The target is a bacterial response regulator: MAVKRKKIVLIVDNNRDIRSYLRHLLQSSFDEYDLELFTEASSDTALKTIKEKNGAIDLVFTNIERPGIDGYTFIHAVKQKYPHISIIICSGSARRGDLEEMSQDNLIVGYIRKPIKDQVFISQVRSIFDAQNLVRIGFEKRDG

The starting design is a 75-residue minibinder: SIEEEFEKYVKSLKKILKAIENAKDEKELKEVRREHFYKLAYIIVQLSYKFPDNEEAKEYIKLGEEGLEKLINVN

Predicted structure:
Amino acid sequence: MAVKRKKIVLIVDNNRDIRSYLRHLLQSSFDEYDLELFTEASSDTALKTIKEKNGAIDLVFTNIERPGIDGYTFIHAVKQKYPHISIIICSGSARRGDLEEMSQDNLIVGYIRKPIKDQVFISQVRSIFDAQNLVRIGFEKRDG
Amino acid sequence: SIEEEFEKYVKSLKKILKAIENAKDEKELKEVRREHFYKLAYIIVQLSYKFPDNEEAKEYIKLGEEGLEKLINVN
Repeated sequence: MAVKRKKIVLIVDNNRDIRSYLRHLLQSSFDEYDLELFTEASSDTALKTIKEKNGAIDLVFTNIERPGIDGYTFIHAVKQKYPHISIIICSGSARRGDLEEMSQDNLIVGYIRKPIKDQVFISQVRSIFDAQNLVRIGFEKRDG
Repeated sequence: SIEEEFEKYVKSLKKILKAIENAKDEKELKEVRREHFYKLAYIIVQLSYKFPDNEEAKEYIKLGEEGLEKLINVN
């Protein structure tokens, strides 16, 4: 029996339908992984979840446009304390120039424009998981 | 465009490789690892998926893999 790699993913979006859609898409597209999924509607609850996990989260999806602490402030707070967490922005209105600057500053690994296209989302997540696996396999070989 | 995307990956890769080259000791290499090695791995993966038959990309992938190995082996 093959042992599945575990991936822990947090989805942050104030829109319930987006959280449900992305949860379903992840579960149906990445069954080769042991996925643990969390969804949160706000920056405050997402930060609490990350703290409760002691930063043991592989990937965060977040929108930008939401009430309360905005997504940019959220991303900065996360990366300041947990620089290992990969973050993808999923947004309808963020400027491409701003998103590219954040990527160059190593704050995000990618962005997806709303409306979300399944194959763009799946391809992005697969690439990120593959990159994480490359690093993990490298350390396993060093230590073995 | 696809050409602009390639150049962005190469620019980011070169920045990380320069940071590795400029590190003077294991402490500095650990700081580069902490900040950059997932991004470096991501660039390698993206170059491999999006430019599989591009000879220039293959050379950058090789350089990236060498950099990643150096960061992994820092004690």

The binder lays helix 2 along a target helix, from S127 and D130 past the small A131 to a hydrophobic patch of L134, V135 and F139. Binder helix 3 shares that patch and reaches R142, while helix 2 also touches a target loop at N106. All structures and binding outcomes here are computed, not measured. Each step changes the best design so far, which I call the parent.

## Step 1: Three aromatic changes

We change F to Y at position 6, H to Y at 36, and Y to F at 42. Binder F6 has no steady target contact, H36 grazes the target's N106, and Y42 rests on its S127 and I128. The variant is expected to bind on par with the parent, which stays. F42 keeps the same packing, suggesting that the hydroxyl is dispensable.

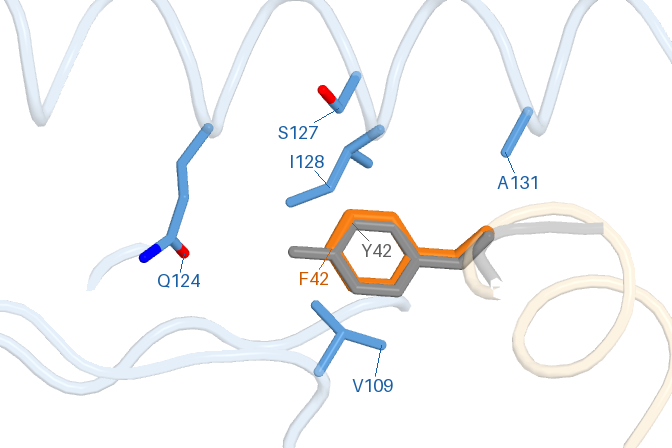
Y to F at position 42, with the old side chain gray, the new one orange, and target residues including S127 and I128 blue. Dashes in these pictures mark polar contacts in a single prediction; the description keeps to bonds found in a majority of the models.

## Step 2: Position 49

The change is Y to F at position 49, where the tyrosine lies against the target's D130 and hydrogen-bonds to it. The variant is predicted to lose much of its affinity. It has no reliable placement on the target, but since only the hydroxyl is removed, its bond to the carboxylate probably matters.

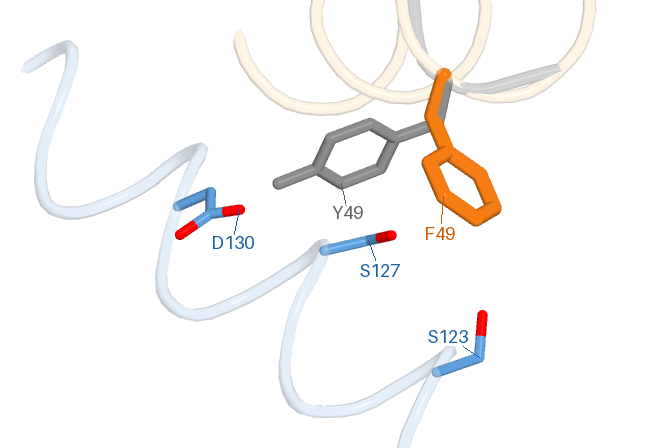
Y to F at position 49, overlaid on the parent's pose beside target S127 and D130.

## Step 3: Positions 33, 34 and 42

We change R to M at position 33, R to Y at 34, and Y to A at 42. Binder R33 touches target F139, R34 has no steady partner, and Y42 covers target S127 and I128. As modelled, this is a far poorer binder than the parent. No convincing complex emerges. I suspect the missing ring at 42, though that change is not isolated.

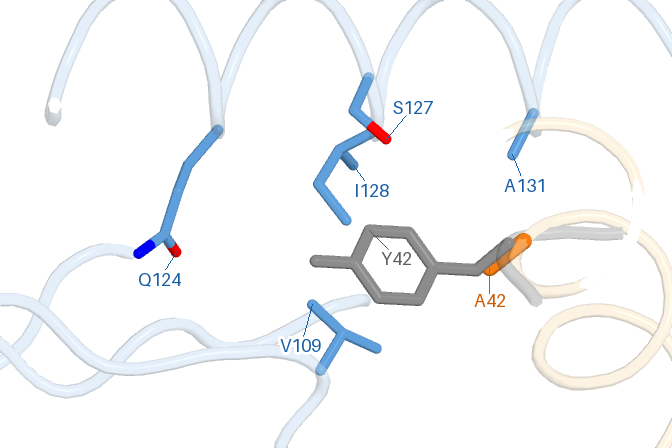
Y to A at position 42, with target V109, S127 and I128.

## Step 4: Position 72

Next is I to F at position 72, in helix 3, where isoleucine fits against the target's G138, F139 and R142. The variant is expected to bind far more weakly than the parent. Its placement is uncertain; a rigid ring may be too bulky where the helices approach closely over a glycine.

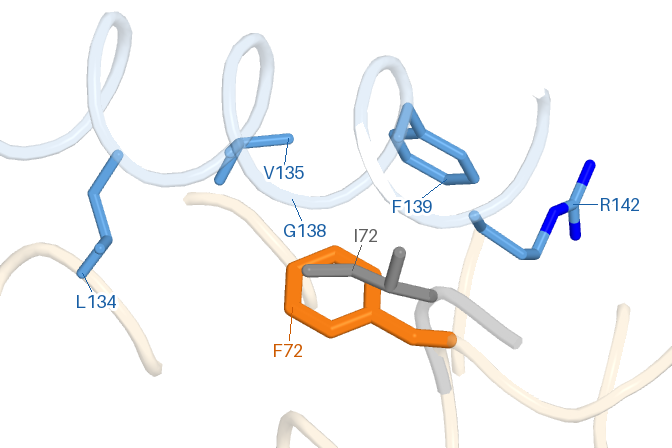
I to F at position 72, with target G138, F139 and R142.

## Step 5: Positions 8, 45 and 72

I to F at position 72 returns, with K to Q at 8 and V to T at 45. Binder K8 lacks a steady contact, while V45 sits on target S127, D130 and A131. Predicted affinity falls sharply, and no dependable pose appears. F72 alone could account for that, so we learn little about the other two.

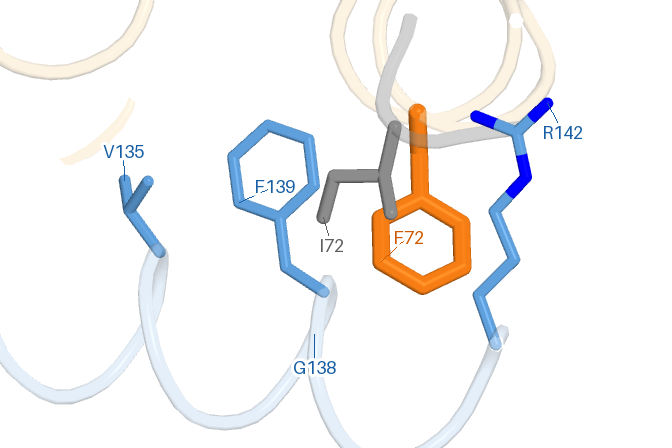
I to F at position 72, with target V135, G138, F139 and R142.

## Step 6: Position 45

Now V to T at position 45 comes alone, over the same three target residues. It is predicted to be a poorer binder than the parent, with no well-defined pose. Threonine has nearly valine's shape, so the cost is plausibly that of burying a hydroxyl in place of a methyl.

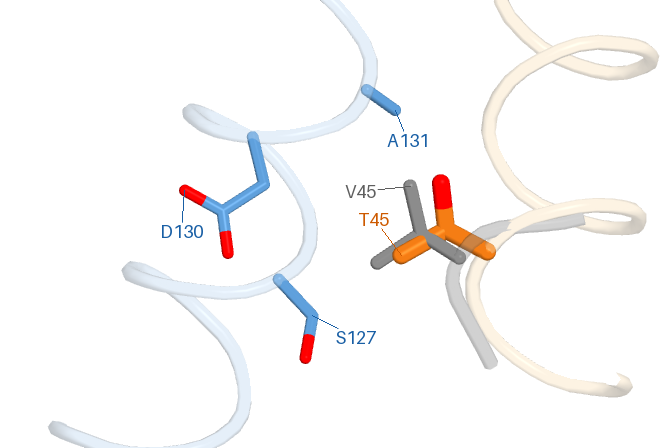
V to T at position 45, with target S127, D130 and A131.

## Step 7: Position 68

We change L to V at position 68, where helix 3 leans on the target's L134. The variant is predicted to bind more weakly than the parent. Valine still reaches L134, but being shorter and less suited to a helix, it may pack less snugly.

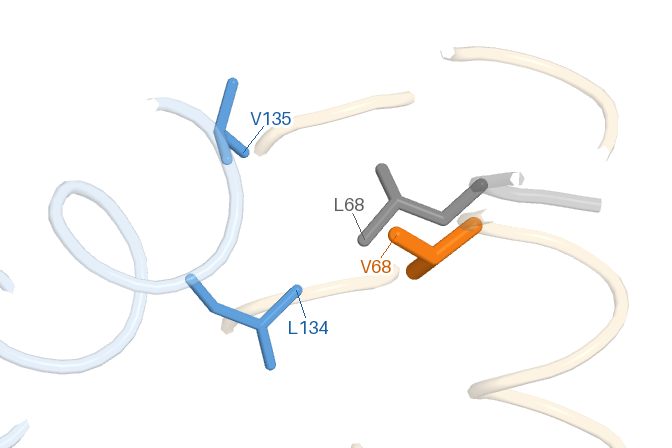
L to V at position 68, with target L134 and V135.

## Step 8: Position 46

The change is Q to P at position 46, whose glutamine hydrogen-bonds to target S127. The variant loses a great deal of predicted affinity and cannot be placed with confidence. Proline cannot make that bond and, lacking a backbone NH, probably distorts helix 2 as well.

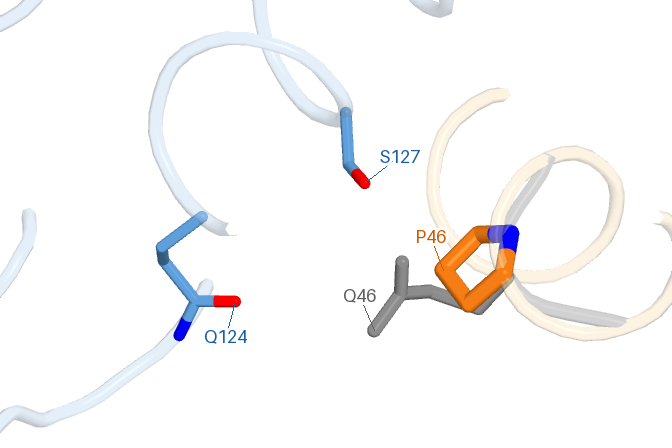
Q to P at position 46, overlaid on the parent's pose beside target Q124 and S127.

## Step 9: Position 45 again

Here it is V to R at position 45, the valine nestled among target S127, D130 and A131. As modelled, this is a much poorer binder than the parent. No reliable pose results. Arginine might in principle pair with D130, but the space is probably too tight for it.

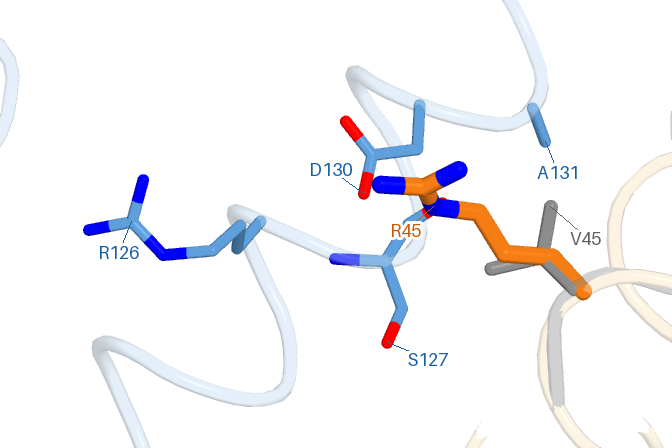
V to R at position 45, overlaid on the parent's pose beside target S127, D130 and A131.

## Step 10: Position 35

We change E to L at position 35, whose backbone hydrogen-bonds to target N106. The variant is expected to bind more strongly, and it becomes the parent. Leucine keeps that bond and adds packing against target P83, whose nonpolar ring plausibly suits it better than a carboxylate. Binder H36 and K39 also engage N106, and K8 reaches target E100.

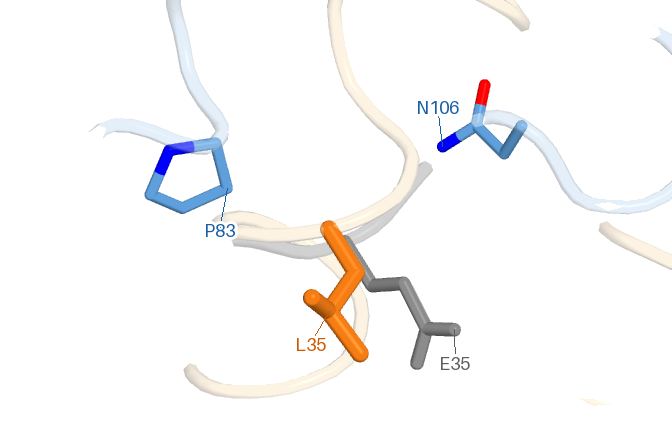
E to L at position 35, with target P83 and N106.

## Step 11: Positions 34, 37 and 45

The changes are R to K at position 34, F to Y at 37, and V to L at 45. Binder R34 now touches target P83, F37 lies on V135 and F139, and V45 remains over A131. Predicted affinity drops steeply, with no trustworthy pose. Crowding at 45 is plausible, but all three changes could contribute.

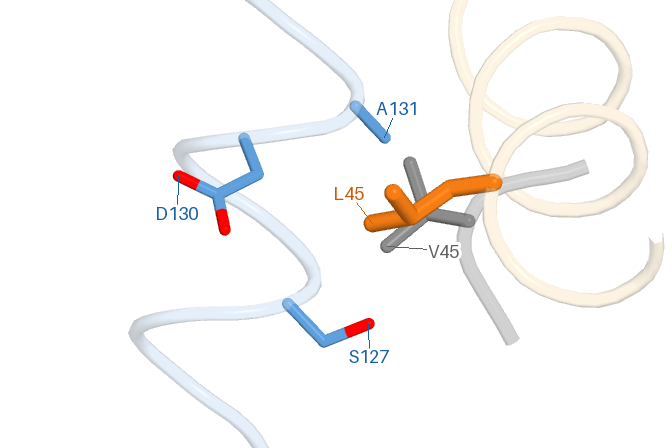
V to L at position 45, with target S127, D130 and A131.

## Step 12: Positions 39, 46 and 75

We change K to Y at position 39, Q to Y at 46, and N to E at 75. Binder K39 hydrogen-bonds to target S103 and touches N106, Q46 bonds to S127, and the terminal N75 brushes R142. The computed result is a far poorer binder. Y39 keeps only the N106 contact, Y46 has no steady partner, and K8 loses its salt bridge to target E100. These polar losses may add up.

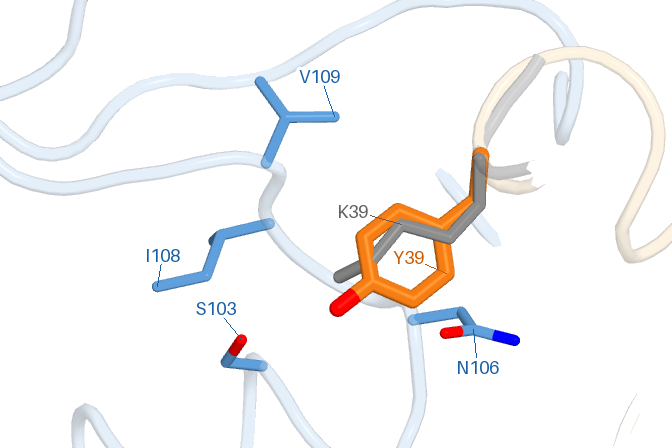
K to Y at position 39, with target S103 and N106.

## Step 13: Position 34

R to K at position 34 now comes alone, beside target P83. The variant is expected to bind more weakly than the parent. Lysine keeps both the charge and the P83 packing, so the contacts do not explain the loss.

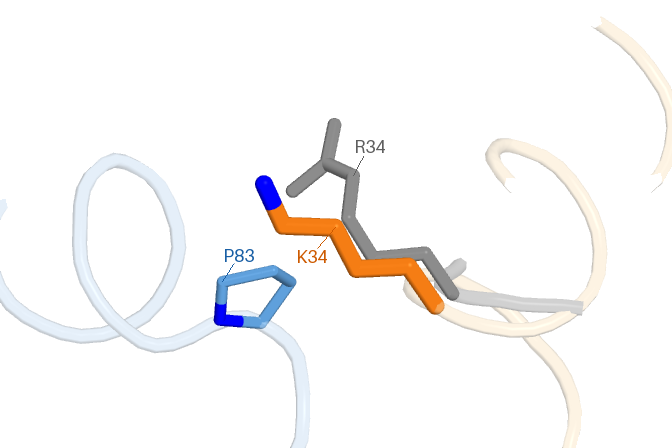
R to K at position 34, with target P83.

## Step 14: Position 8

We change K to S at position 8, in helix 1, where lysine forms a salt bridge with target E100. The variant gains predicted affinity and becomes the parent. Serine hydrogen-bonds to E100, and binder I16 and K39 make new contacts with target N106, although H36 loses its bond there. Perhaps the shorter side chain lets helix 1 settle closer.

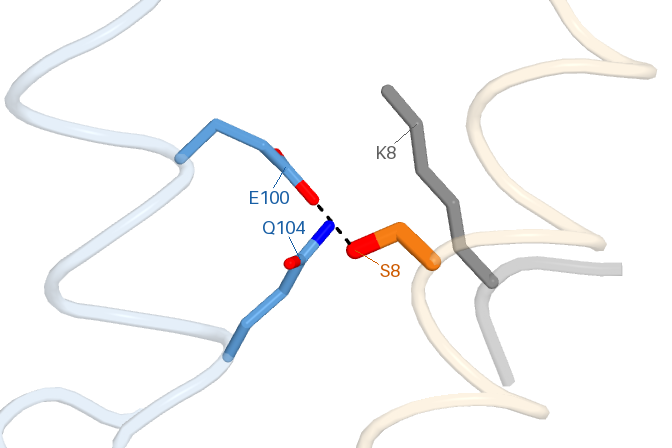
K to S at position 8, with target E100 and Q104.

## Step 15: Positions 12, 37 and 42

The changes are S to Q at position 12, F to I at 37, and Y to F at 42. Binder S12 only skims target S103, Q104 and N106, F37 covers V135 and F139, and Y42 lies on V109, S127 and I128 while bonding to Q124. This is predicted to be a better binder than the parent, and all three changes carry forward.

Q12 hydrogen-bonds to target S103 and rests on Q104, which also gains bonds from binder S8 and K15, though K15 gives up a salt bridge to target D105. I37 and F42 preserve the packing. Glutamine's longer reach is an attractive explanation, but it is not tested alone.

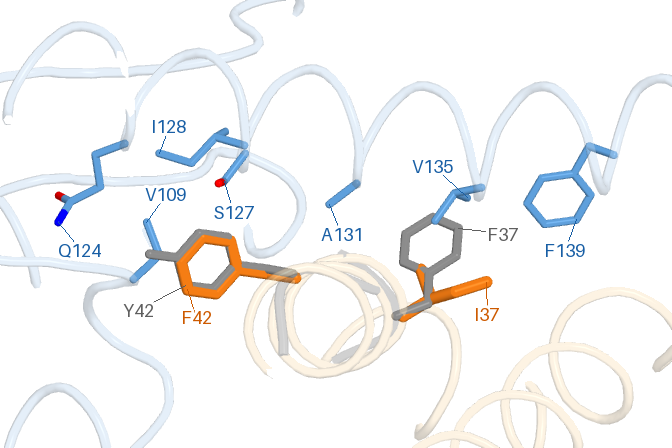
Y to F at position 42 and F to I at 37, with target V109, S127, I128, V135 and F139.

## Step 16: Position 73

Next is N to L at position 73, which just brushes target R142. The variant is expected to bind about as well as the parent, which stays. Leucine now lies against R142, but this peripheral contact seems to add little.

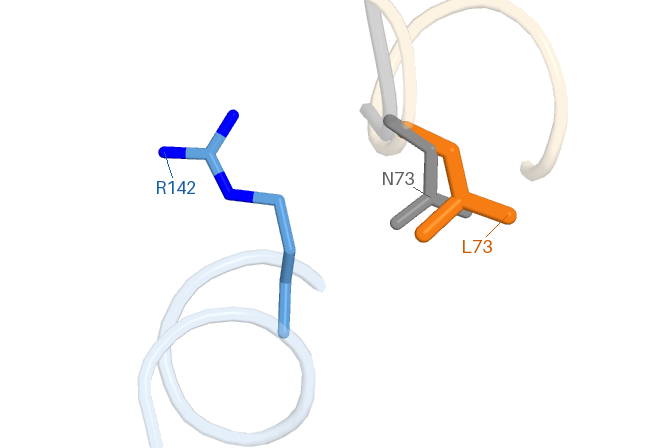
N to L at position 73, with target R142.

## Step 17: Position 35 again

We change L to Q at position 35, against target P83 and N106. Predicted affinity holds, and the parent is retained. Glutamine keeps both the packing and the backbone bond, so the earlier gain may owe more to removing glutamate's charge than to hydrophobicity.

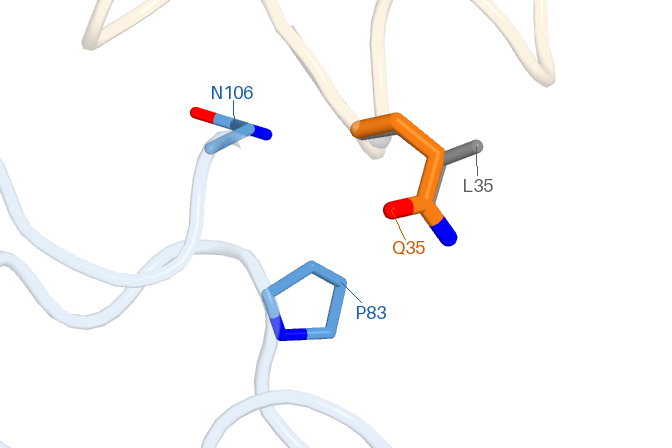
L to Q at position 35, with target P83 and N106.

## Step 18: Positions 33, 37 and 39

The changes are R to A at position 33, I to V at 37, and K to Q at 39. Binder R33 touches target F139 near the like-charged R142, I37 covers V135 and F139, and K39 bonds to the backbone of target S103 and I108. As modelled, the variant is on par with the parent, which stays. Positions 33 and 37 release F139, and Q39 loses those bonds. Reduced repulsion and new contacts from binder F42 and N75 may compensate.

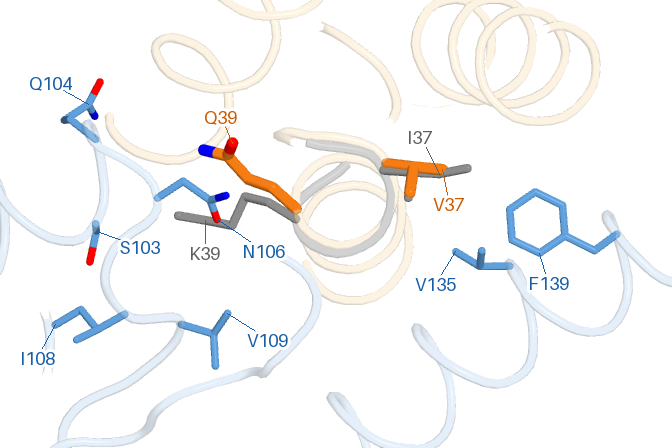
K to Q at position 39 and I to V at 37, with target S103, N106, I108, V135 and F139.

## Step 19: Positions 11, 34 and 39

We change K to M at position 11, R to L at 34, and K to R at 39. Binder K11 rests on target Q104, R34 on P83, and K39 bonds to the S103 and I108 backbone. The variant is predicted to bind more weakly than the parent. L34 and R39 keep those contacts, but M11, S8 and Q12 all let go of Q104. A loosened helix 1 may be responsible, as may replacing R34.

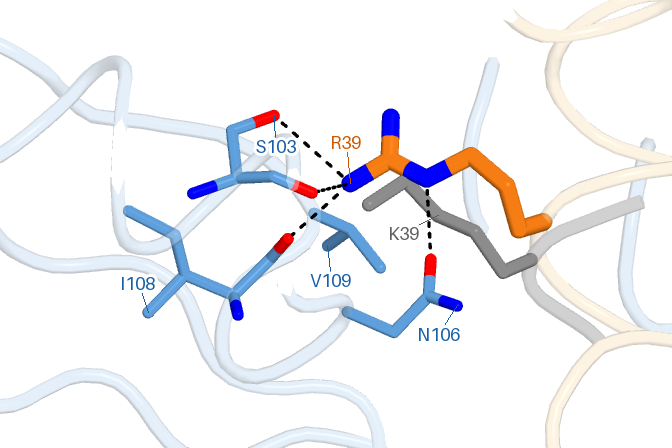
K to R at position 39, with target S103, N106 and I108.

## What this target wants

The best design comes from step 15 and is predicted to bind far better than the start, carrying S8, Q12, L35, I37 and F42: SIEEEFESYVKQLKKILKAIENAKDEKELKEVRRLHIYKLAFIIVQLSYKFPDNEEAKEYIKLGEEGLEKLINVN

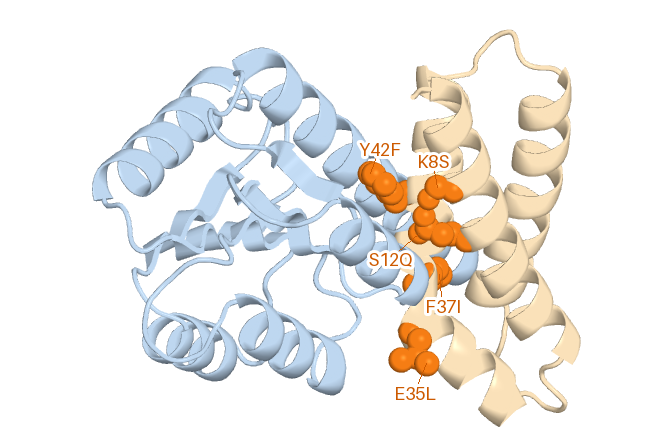
The final complex, with the target pale blue, the binder pale orange, and side chains that differ from the start as orange spheres.

Along the target helix, the predictions favor a close fit: an aromatic ring at binder position 42, a compact nonpolar valine at 45, and hydrogen bonds from Q46 and Y49 to target S127 and D130. The hydrophobic patch suits leucine at 68, isoleucine at 72 and a nonpolar residue at 37, where size seems more flexible.

Beside target P83, they favor arginine at 34 and uncharged leucine or glutamine at 35. Around target E100, S103 and Q104, they favor hydrogen-bonding side chains from helix 1, with serine at 8 and possibly glutamine at 12.

They argue against polarity or bulk at 45, proline at 46, removing the hydroxyl at 49, shortening 68 and putting phenylalanine at 72. Even conservative changes in this core can cost predicted affinity.